# A nanobody against an Aeromonadaceae DUF86 domain-containing protein

The target, a DUF86 domain-containing protein: MWELDYVHPQQGTTSIDNNGYLSAQQEHLDQCELDLAELQRRLSQAPWSRFEQRAAERTLQLLIKSCIGIAKQWSKQVTGKASNEALTAFNRLTDRQLIQVQIPWRKVVGLRNALVHDYLEVDTDIIRDVIASNYHQPLLEFARQGLIALGSVRSEASQ

The starting nanobody, numbered sequentially along its chain: QVQLVETGGGLVQAGGSLRLSCAASGNISSFNGMGWYRQAPGKQRELVAAILSSGFTFYADSVQGRFTISRDNAKNAVYLQMNSLTPEDTAVYFCNAVLLRRGPGGGPQNYWGQGTQVTVSS

This is the structural model for those sequences.
Amino acid sequence: MWELDYVHPQQGTTSIDNNGYLSAQQEHLDQCELDLAELQRRLSQAPWSRFEQRAAERTLQLLIKSCIGIAKQWSKQVTGKASNEALTAFNRLTDRQLIQVQIPWRKVVGLRNALVHDYLEVDTDIIRDVIASNYHQPLLEFARQGLIALGSVRSEASQ
Amino acid sequence: QVQLVETGGGLVQAGGSLRLSCAASGNISSFNGMGWYRQAPGKQRELVAAILSSGFTFYADSVQGRFTISRDNAKNAVYLQMNSLTPEDTAVYFCNAVLLRRGPGGGPQNYWGQGTQVTVSS
């Protein structure tokens, strides 16, 4: 019978949950990076097929979702306050000068929301041009910086 | 070979406006994205605004609602209208364009202008 706290005897259970989350997110980011790089390479050879277009849309959606999740965890770690709102999490990190403010998070979150809803049509040229112009790269940079920060031990000595 | 030339920078009082222009030597309709970056002393270069070939635009949150990027293919130029300027907008502004080069060794190619200084005094 599986129990929620079955790893408790090791006393490093927070580390185990944190390691599981961080490891899963790192692997996911590596896959997103590889997939977007391959999609960009294919775009330099020929227009995307319908399947490649769908892969680009989904991969970008998942990357933005990861950025949002990382921002929420990171902002909670540094402020002690949870947030249900993505933009609040990004703003808290920006206010502490932990990220560059020049990622257009409002637009990025809006694009992810449009990609999630079947009722909204996202112009396929937008996703193609985001990838062709490397505008996804700052998202990967943010996500990795956030994972590094989440993996670091926070103490007064580390200021 | 693509060359980008910025004009329109200068000194302006807080609350004022400026319009930056970026003239391209190549056909701007071929670029996947064009935009403006800025670099203040001691800071990294940062995105201000971008316009995709589709016409889709996005802006740094700090300039949203004050700045407007536009493209004029007939004049082969990209513009940045900057309103309600504050001293925090003081920087060198760079025009940027990205072309996804095709073929072996292809990939995104960035082109940069030399920059134009914008100084906003209080």
């Amino acid at each position: 019978m599986w129990e929620l706290d079955y790893v408790h005897p090791q006393q490093g259970t927070t580390s185990i949950d944190n390691n599981g989350y961080l490891s899963a997110q790192q692997e996911h980011l590596d896959q997103c990076e590889l997939d977007l790089a391959e999609l960009q390479r294919r775009l330099s050879q020929a227009p995307w097929s319908r399947f490649e277009q769908r892969a680009a849309e989904r991969t970008l959606q998942l990357l933005i979702k990861s950025c949002i999740g990382i921002a929420k965890q990171w902002s909670k770690q540094v402020t002690g306050k949870a947030s249900n709102e993505a933009l609040t999490a990004f703003n808290r990190l920006t206010d502490r000068q932990l990220i560059q403010v020049q990622i257009p998070w409002r637009k990025v979150v809006g694009l992810r929301n449009a990609l999630v809803h079947d009722y909204l049509e996202v112009d396929t040229d937008i996703i193609r041009d985001v990838i062709a112009s490397n505008y996804h790269q700052p998202l990967l940079e943010f996500a990795r910086q956030g994972l590094i920060a989440l993996g670091s031990v926070r103490s007064e000595a580390s200021q | 070979q693509v060359q980008l030339v910025e004009t329109g920078g200068g000194l302006v009082q807080a609350g004022g406006s400026l319009r930056l222009s970026c003239a391209a030597s190549g056909n701007i309709s071929s670029f996947n994205g064009m935009g403006w970056y800025r670099q203040a002393p001691g800071k990294q270069r940062e995105l201000v605004a971008a316009i995709l070939s589709s016409g889709f635009t996005f802006y740094a949150d700090s300039v949203q609602g004050r700045f407007t990027i536009s493209r004029d293919n007939a004049k082969n130029a990209v513009y940045l209208q900057m309103n309600s300027l504050t001293p925090e907008d003081t920087a060198v502004y760079f025009c940027n364009a990205v072309l996804l080069r095709r073929g072996p060794g292809g990939g995104p190619q960035n082109y940069w202008g030399q920059g134009t200084q914008v100084t906003v005094s209080s």

All structures and binding outcomes described here came from computational prediction, and none was measured.

## 1. P to L at position 108

Carrying P to L at position 108 in CDR3, the binder was predicted to bind far worse than the starting design. The proline had rested against target Q40 and N134, whereas the mutant could not be placed reliably on the target. Proline restrains the backbone, so its loss may have unsettled the loop. The starting design was kept.

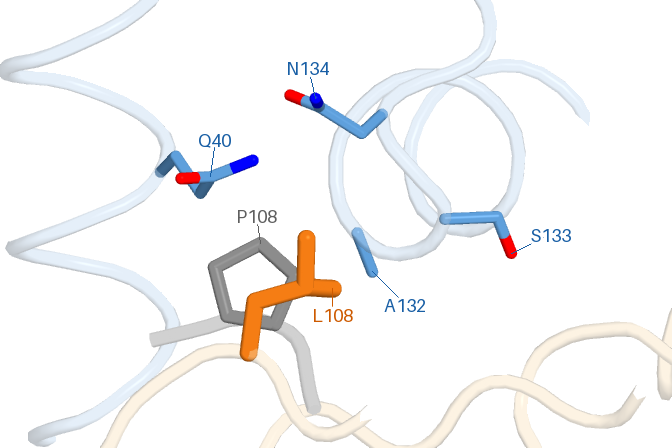
P to L at position 108, with the old side chain gray, the new one orange, and target Q40, A132, S133 and N134 blue. Each close-up shows one of several predicted models, with close polar atoms joined by dashes; the text goes by what most predictions agree on, which may be fewer bonds.

## 2. F to W at position 56, F to M at 58, R to S at 102

The mutant with F to W at position 56, F to M at 58 and R to S at 102 showed a gain in predicted affinity. In CDR2, the larger W56 ring kept the contacts with target K107 and I126 and also reached L111. Flexible, nonpolar M58 lay against target P104, K107 and Y135, as phenylalanine had. In CDR3, S102 only grazed target S44, where arginine had packed.

Elsewhere, binder G103 lost its backbone hydrogen bond to target S44, binder S53 gained a hydrogen bond to target R128, and binder L100 met target Q40. Fuller hydrophobic packing may have helped, but no substitution could be credited alone. All three were carried forward.

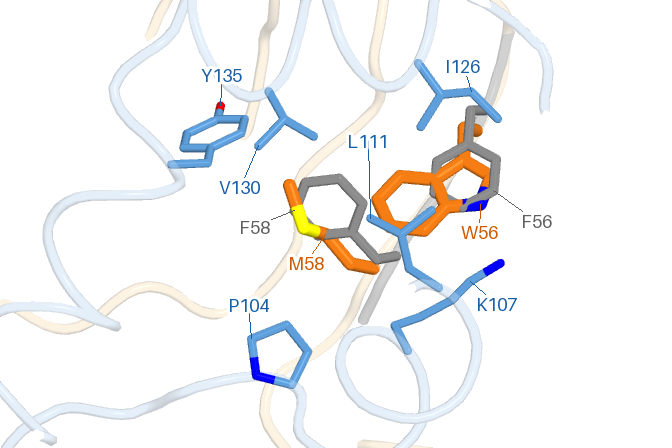
F to W at position 56 and F to M at 58, with target P104, K107, L111, I126 and Y135.

## 3. P to I at position 108

The next substitution, P to I at position 108, greatly worsened predicted binding relative to the best design so far. Isoleucine still touched target Q40 but exchanged N134 for A132. Although binder L100 reached target R128, binder N32 and L52 lost their packing against target A132 and Y135, respectively, and binder G33 lost its backbone hydrogen bond to target S133. The branched residue apparently disturbed the fit well beyond its own loop, and it was discarded.

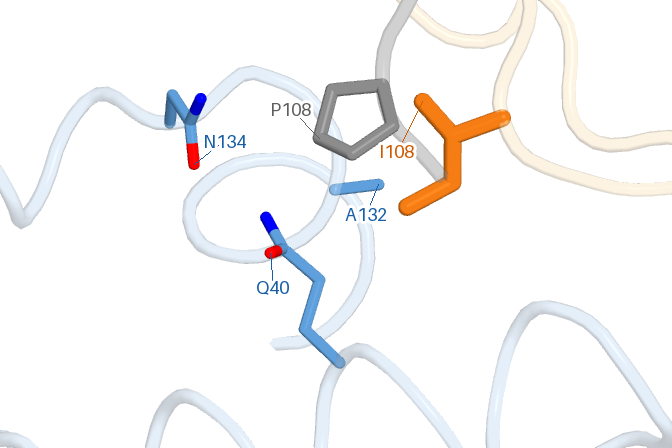
P to I at position 108, with target Q40, A132 and N134.

## 4. G to A at position 105

The binder was modified through G to A at position 105, and its computed affinity held about steady. Neither residue made lasting contact with the target from this part of CDR3, so the added methyl group probably had nothing to engage. Glycine was retained.

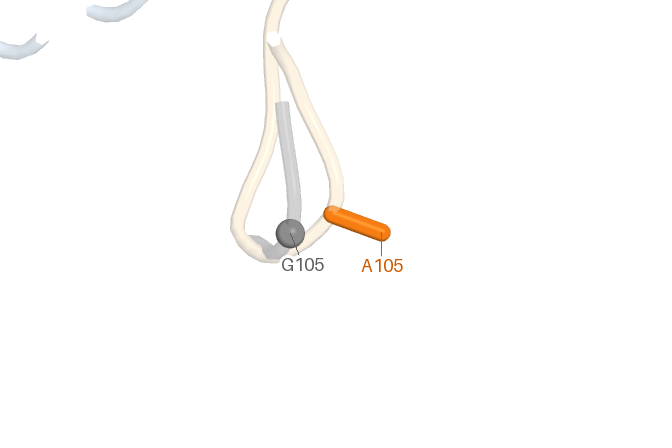
G to A at position 105, with no target residue near enough to be drawn.

## 5. N to H at position 32

Carrying N to H at position 32 in CDR1, the binder was expected to bind worse than the best design so far. Like asparagine, histidine hydrogen-bonded to target D129 and touched A132. It also packed against D129, which gained a backbone hydrogen bond with binder S54. These contacts did not explain the loss, and N32 stayed.

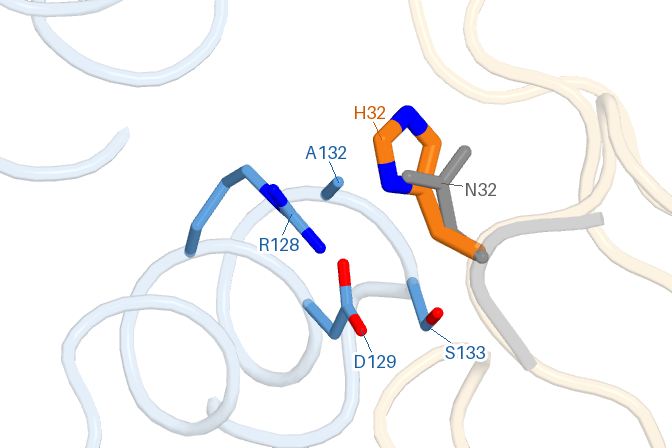
N to H at position 32, with target R128, D129, A132 and S133.

## 6. P to L at position 108, on a new background

P to L at position 108, now added to mutant 2, gave a large loss in predicted affinity. Leucine held target N134 but gave up Q40. The hydrogen bonds from binder N32 to target D129 and from binder S53 to target R128 disappeared, and binder L52 traded target I126 for V130. New backbone hydrogen bonds, joining binder N32 to target S133 and binder S54 to target D129, evidently did not compensate. The substitution was dropped.

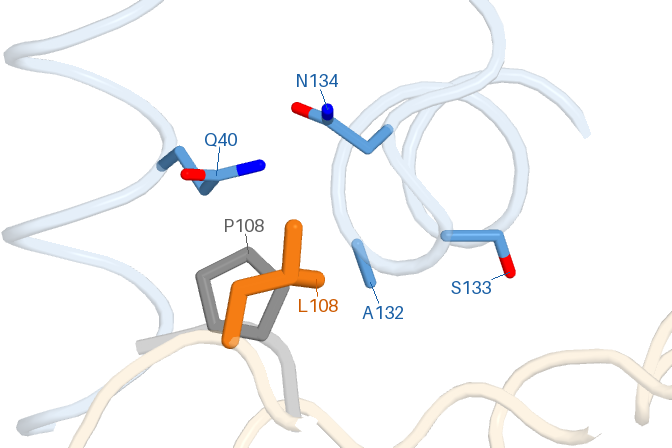
P to L at position 108, with target Q40, A132, S133 and N134.

## 7. P to N at position 108

A polar replacement, P to N at position 108, worsened modelled binding. Asparagine stayed against target N134 and hydrogen-bonded both to it and to the backbone of target A132, but no longer packed against target Q40. Those bonds may explain why it cost less than leucine or isoleucine, yet they seemingly could not replace the shape and rigidity of proline, which was kept.

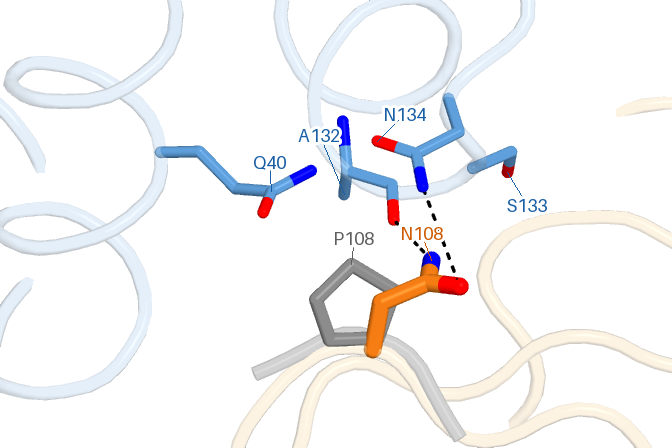
P to N at position 108, with target Q40, A132, S133 and N134.

## 8. N to D at position 32, R to Q at 101, N to V at 110

The binder was altered through N to D at position 32, R to Q at 101 and N to V at 110, and its predicted affinity fell sharply. No dependable bound arrangement emerged. Previously, N32 had hydrogen-bonded to target D129, while in CDR3, R101 had only brushed target S44 and N110 had lacked a steady partner. Repulsion between the new aspartate and target D129 was a plausible cause, though not an isolated one. None of the three was kept.

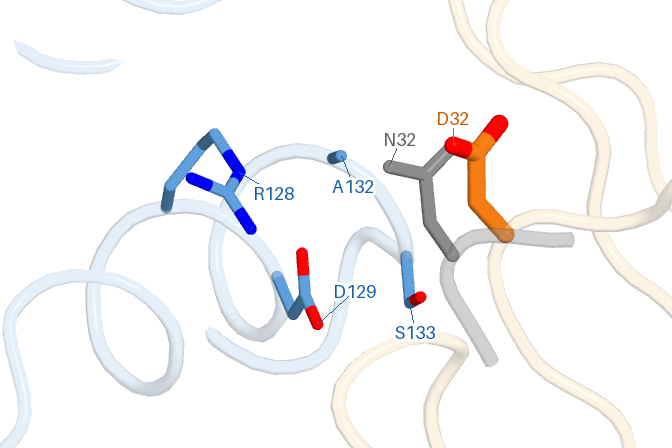
N to D at position 32, with target R128, D129, A132 and S133.

## 9. G to Q at position 33

Carrying G to Q at position 33 in CDR1, the binder was predicted to bind far worse than the best design so far. The glycine backbone had hydrogen-bonded to target S133, but glutamine found no stable contact. The binder shifted, and its E46, L52 and L100 parted from target Q102, Y135 and Q40, respectively. The long side chain probably lacked room, and it was rejected.

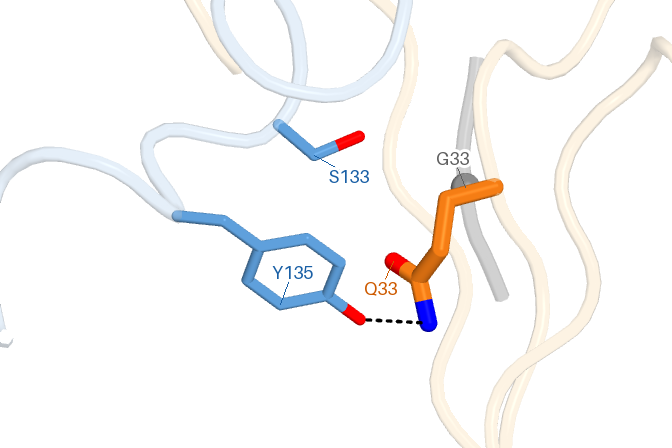
G to Q at position 33, with target S133 and Y135.

## 10. G to N at position 103

The mutant with G to N at position 103 showed essentially no change in computed affinity. This CDR3 glycine had merely skimmed target Q45, and asparagine made no persistent contact. With its backbone bond to target S44 already gone, the position apparently had little to lose. The best design so far was unchanged.

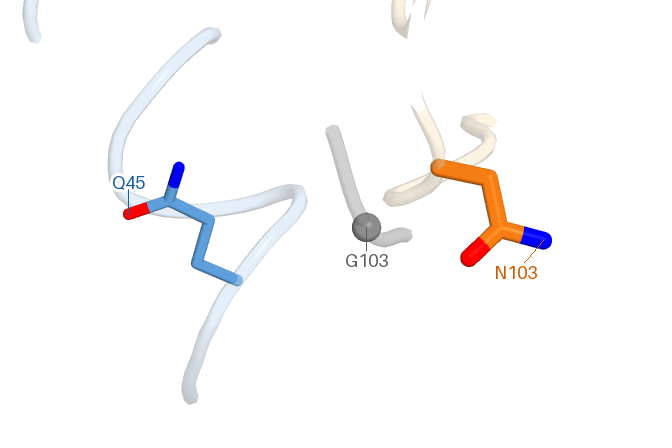
G to N at position 103, with target Q45.

## 11. N to G at position 32, L to M at 52, T to Q at 57

Taken together, N to G at position 32, L to M at 52 and T to Q at 57 greatly weakened predicted binding. The mutant had no trustworthy placement. Glycine removed the amide that had bonded to target D129. In CDR2, methionine replaced a branched leucine seated against target I126, D129 and Y135, and glutamine replaced a threonine whose backbone had bonded to target K107. Any of these could have contributed, and all were set aside.

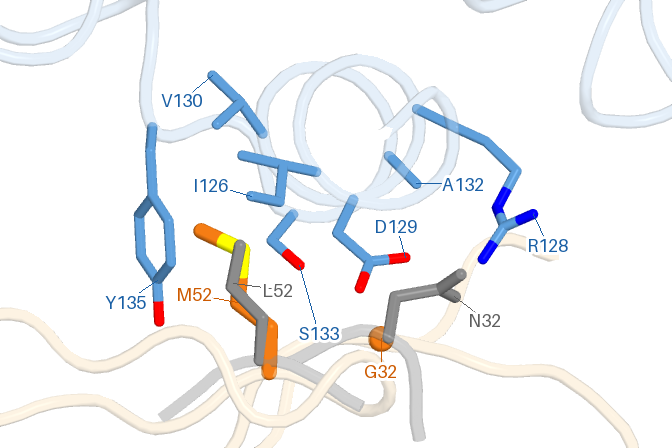
N to G at position 32 and L to M at 52, with target I126, D129, A132 and Y135.

## 12. P to W at position 108

The binder was changed through P to W at position 108, and its modelled affinity fell steeply. Tryptophan kept target N134 but not Q40. As in mutant 6, binder N32 and S53 lost their respective hydrogen bonds to target D129 and R128, and binder L52 left target I126, while binder S54 bonded to D129. The recurrence suggested that bulk here changed how CDR1 and CDR2 met the target helix. Proline remained.

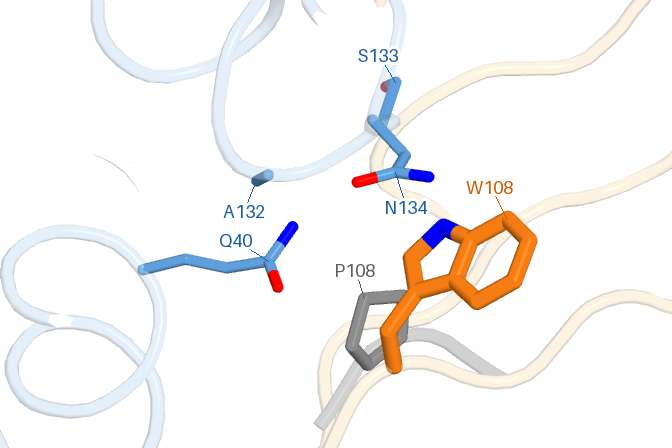
P to W at position 108, with target Q40, A132, S133 and N134.

## 13. G to S at position 33

Carrying G to S at position 33, the binder was predicted to bind better than the best design so far. Where glycine had offered a backbone bond to target S133, the serine side chain hydrogen-bonded to target S133 and Y135 and nestled against the tyrosine. Binder N32 also gained packing against target D129. A small hydroxyl apparently suited a tight, polar site that had not accommodated glutamine. S33 was carried forward.

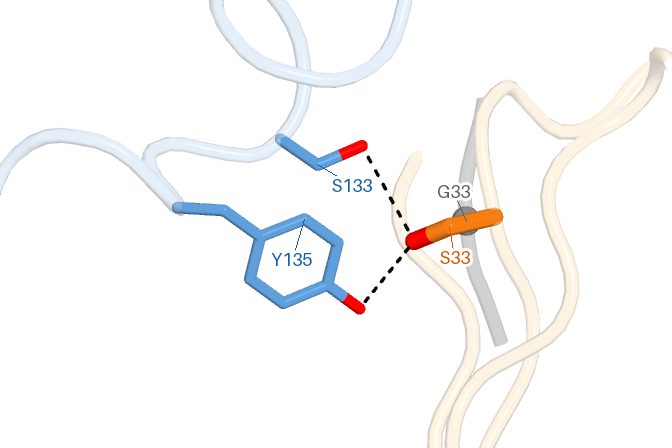
G to S at position 33, with target S133 and Y135.

## 14. Y to E at position 59

The mutant with Y to E at position 59 in CDR2 showed a gain in predicted affinity over mutant 13. Tyrosine had made only glancing contact with target P104, and glutamate lightly touched both P104 and K107. Nearby, binder L47 and D61 settled against target P104 and binder A60 against target Q102, the latter two restoring contacts of the starting design. Attraction to the lysine, or room freed by removing the ring, may have drawn this edge closer. E59 was kept.

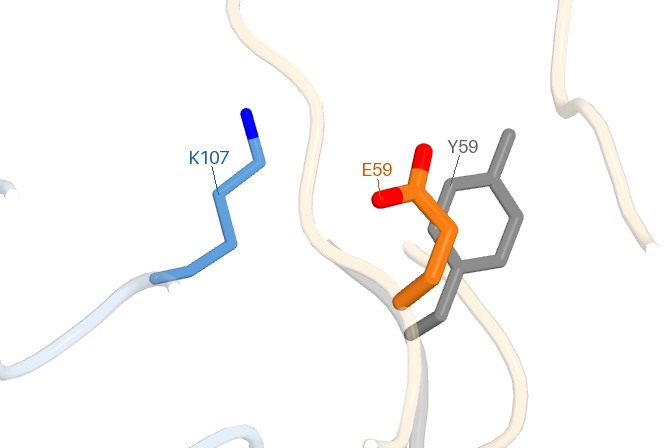
Y to E at position 59, with target K107.

## 15. N to K at position 32, L to R at 52, E to M at 59

In combination, N to K at position 32, L to R at 52 and E to M at 59 made predicted binding far worse than that of mutant 14. No reliable complex was obtained. Positive charges might have seemed suited to target D129, but these long side chains replaced a compact hydrogen-bonding amide and a leucine lying against target I126 and Y135. Methionine also removed the negative charge near target K107. Crowding or charge burial may have been responsible, though the effects were inseparable, and none of the substitutions was adopted.

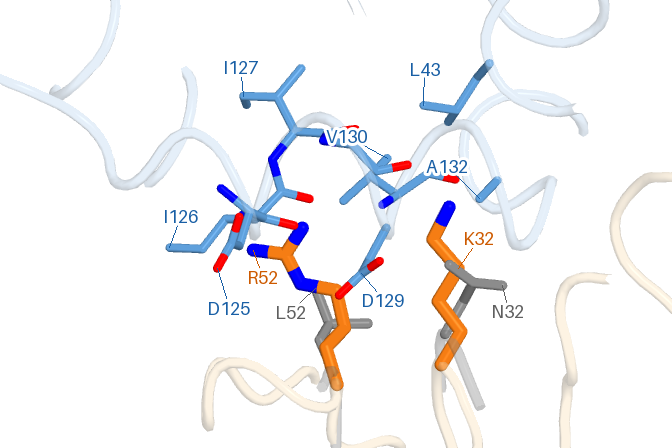
N to K at position 32 and L to R at 52, laid onto the earlier design's pose, with target I126, R128, D129, V130 and A132.

## What the target favored

Mutant 14 was the best overall and was predicted to bind far better than the start. It carried S33, W56, M58, E59 and S102, and its interface was modelled with confidence.

Its sequence: QVQLVETGGGLVQAGGSLRLSCAASGNISSFNSMGWYRQAPGKQRELVAAILSSGWTMEADSVQGRFTISRDNAKNAVYLQMNSLTPEDTAVYFCNAVLLRSGPGGGPQNYWGQGTQVTVSS

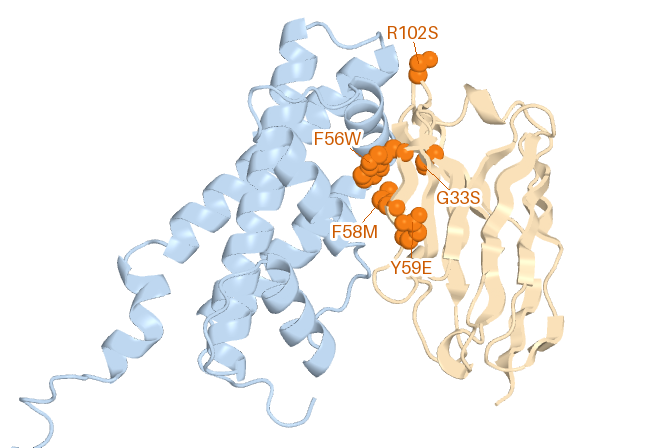
The whole final complex, with the target pale blue, the binder pale orange, and side chains that differ from the start as orange spheres.

Along the target helix bearing D129, the predictions favored compact hydrogen-bonding side chains: binder N32 for target D129, binder S33 for target S133 and Y135, and binder S53 for target R128 and D129. Beside them, hydrophobic binder residues A50, L52, W56 and M58 covered the patch formed by target P104, K107, I126 and Y135, although W56 and M58 were tested only together with S102.

Acidic residues appeared to suit the target's basic edge, where binder E59 lay near target K107 and binder D61 bonded to the backbone of target W105 and R106. In CDR3, L100 covered target Q40, L43, S44 and A132, and P108 met target Q40 and N134. Binder positions 103 and 105 tolerated the substitutions tried without benefit.

The predictions argued against replacing binder P108, especially with a large hydrophobic residue, and against histidine at 32 or a long side chain at 33. They also disfavored every combination that removed N32, with or without L52.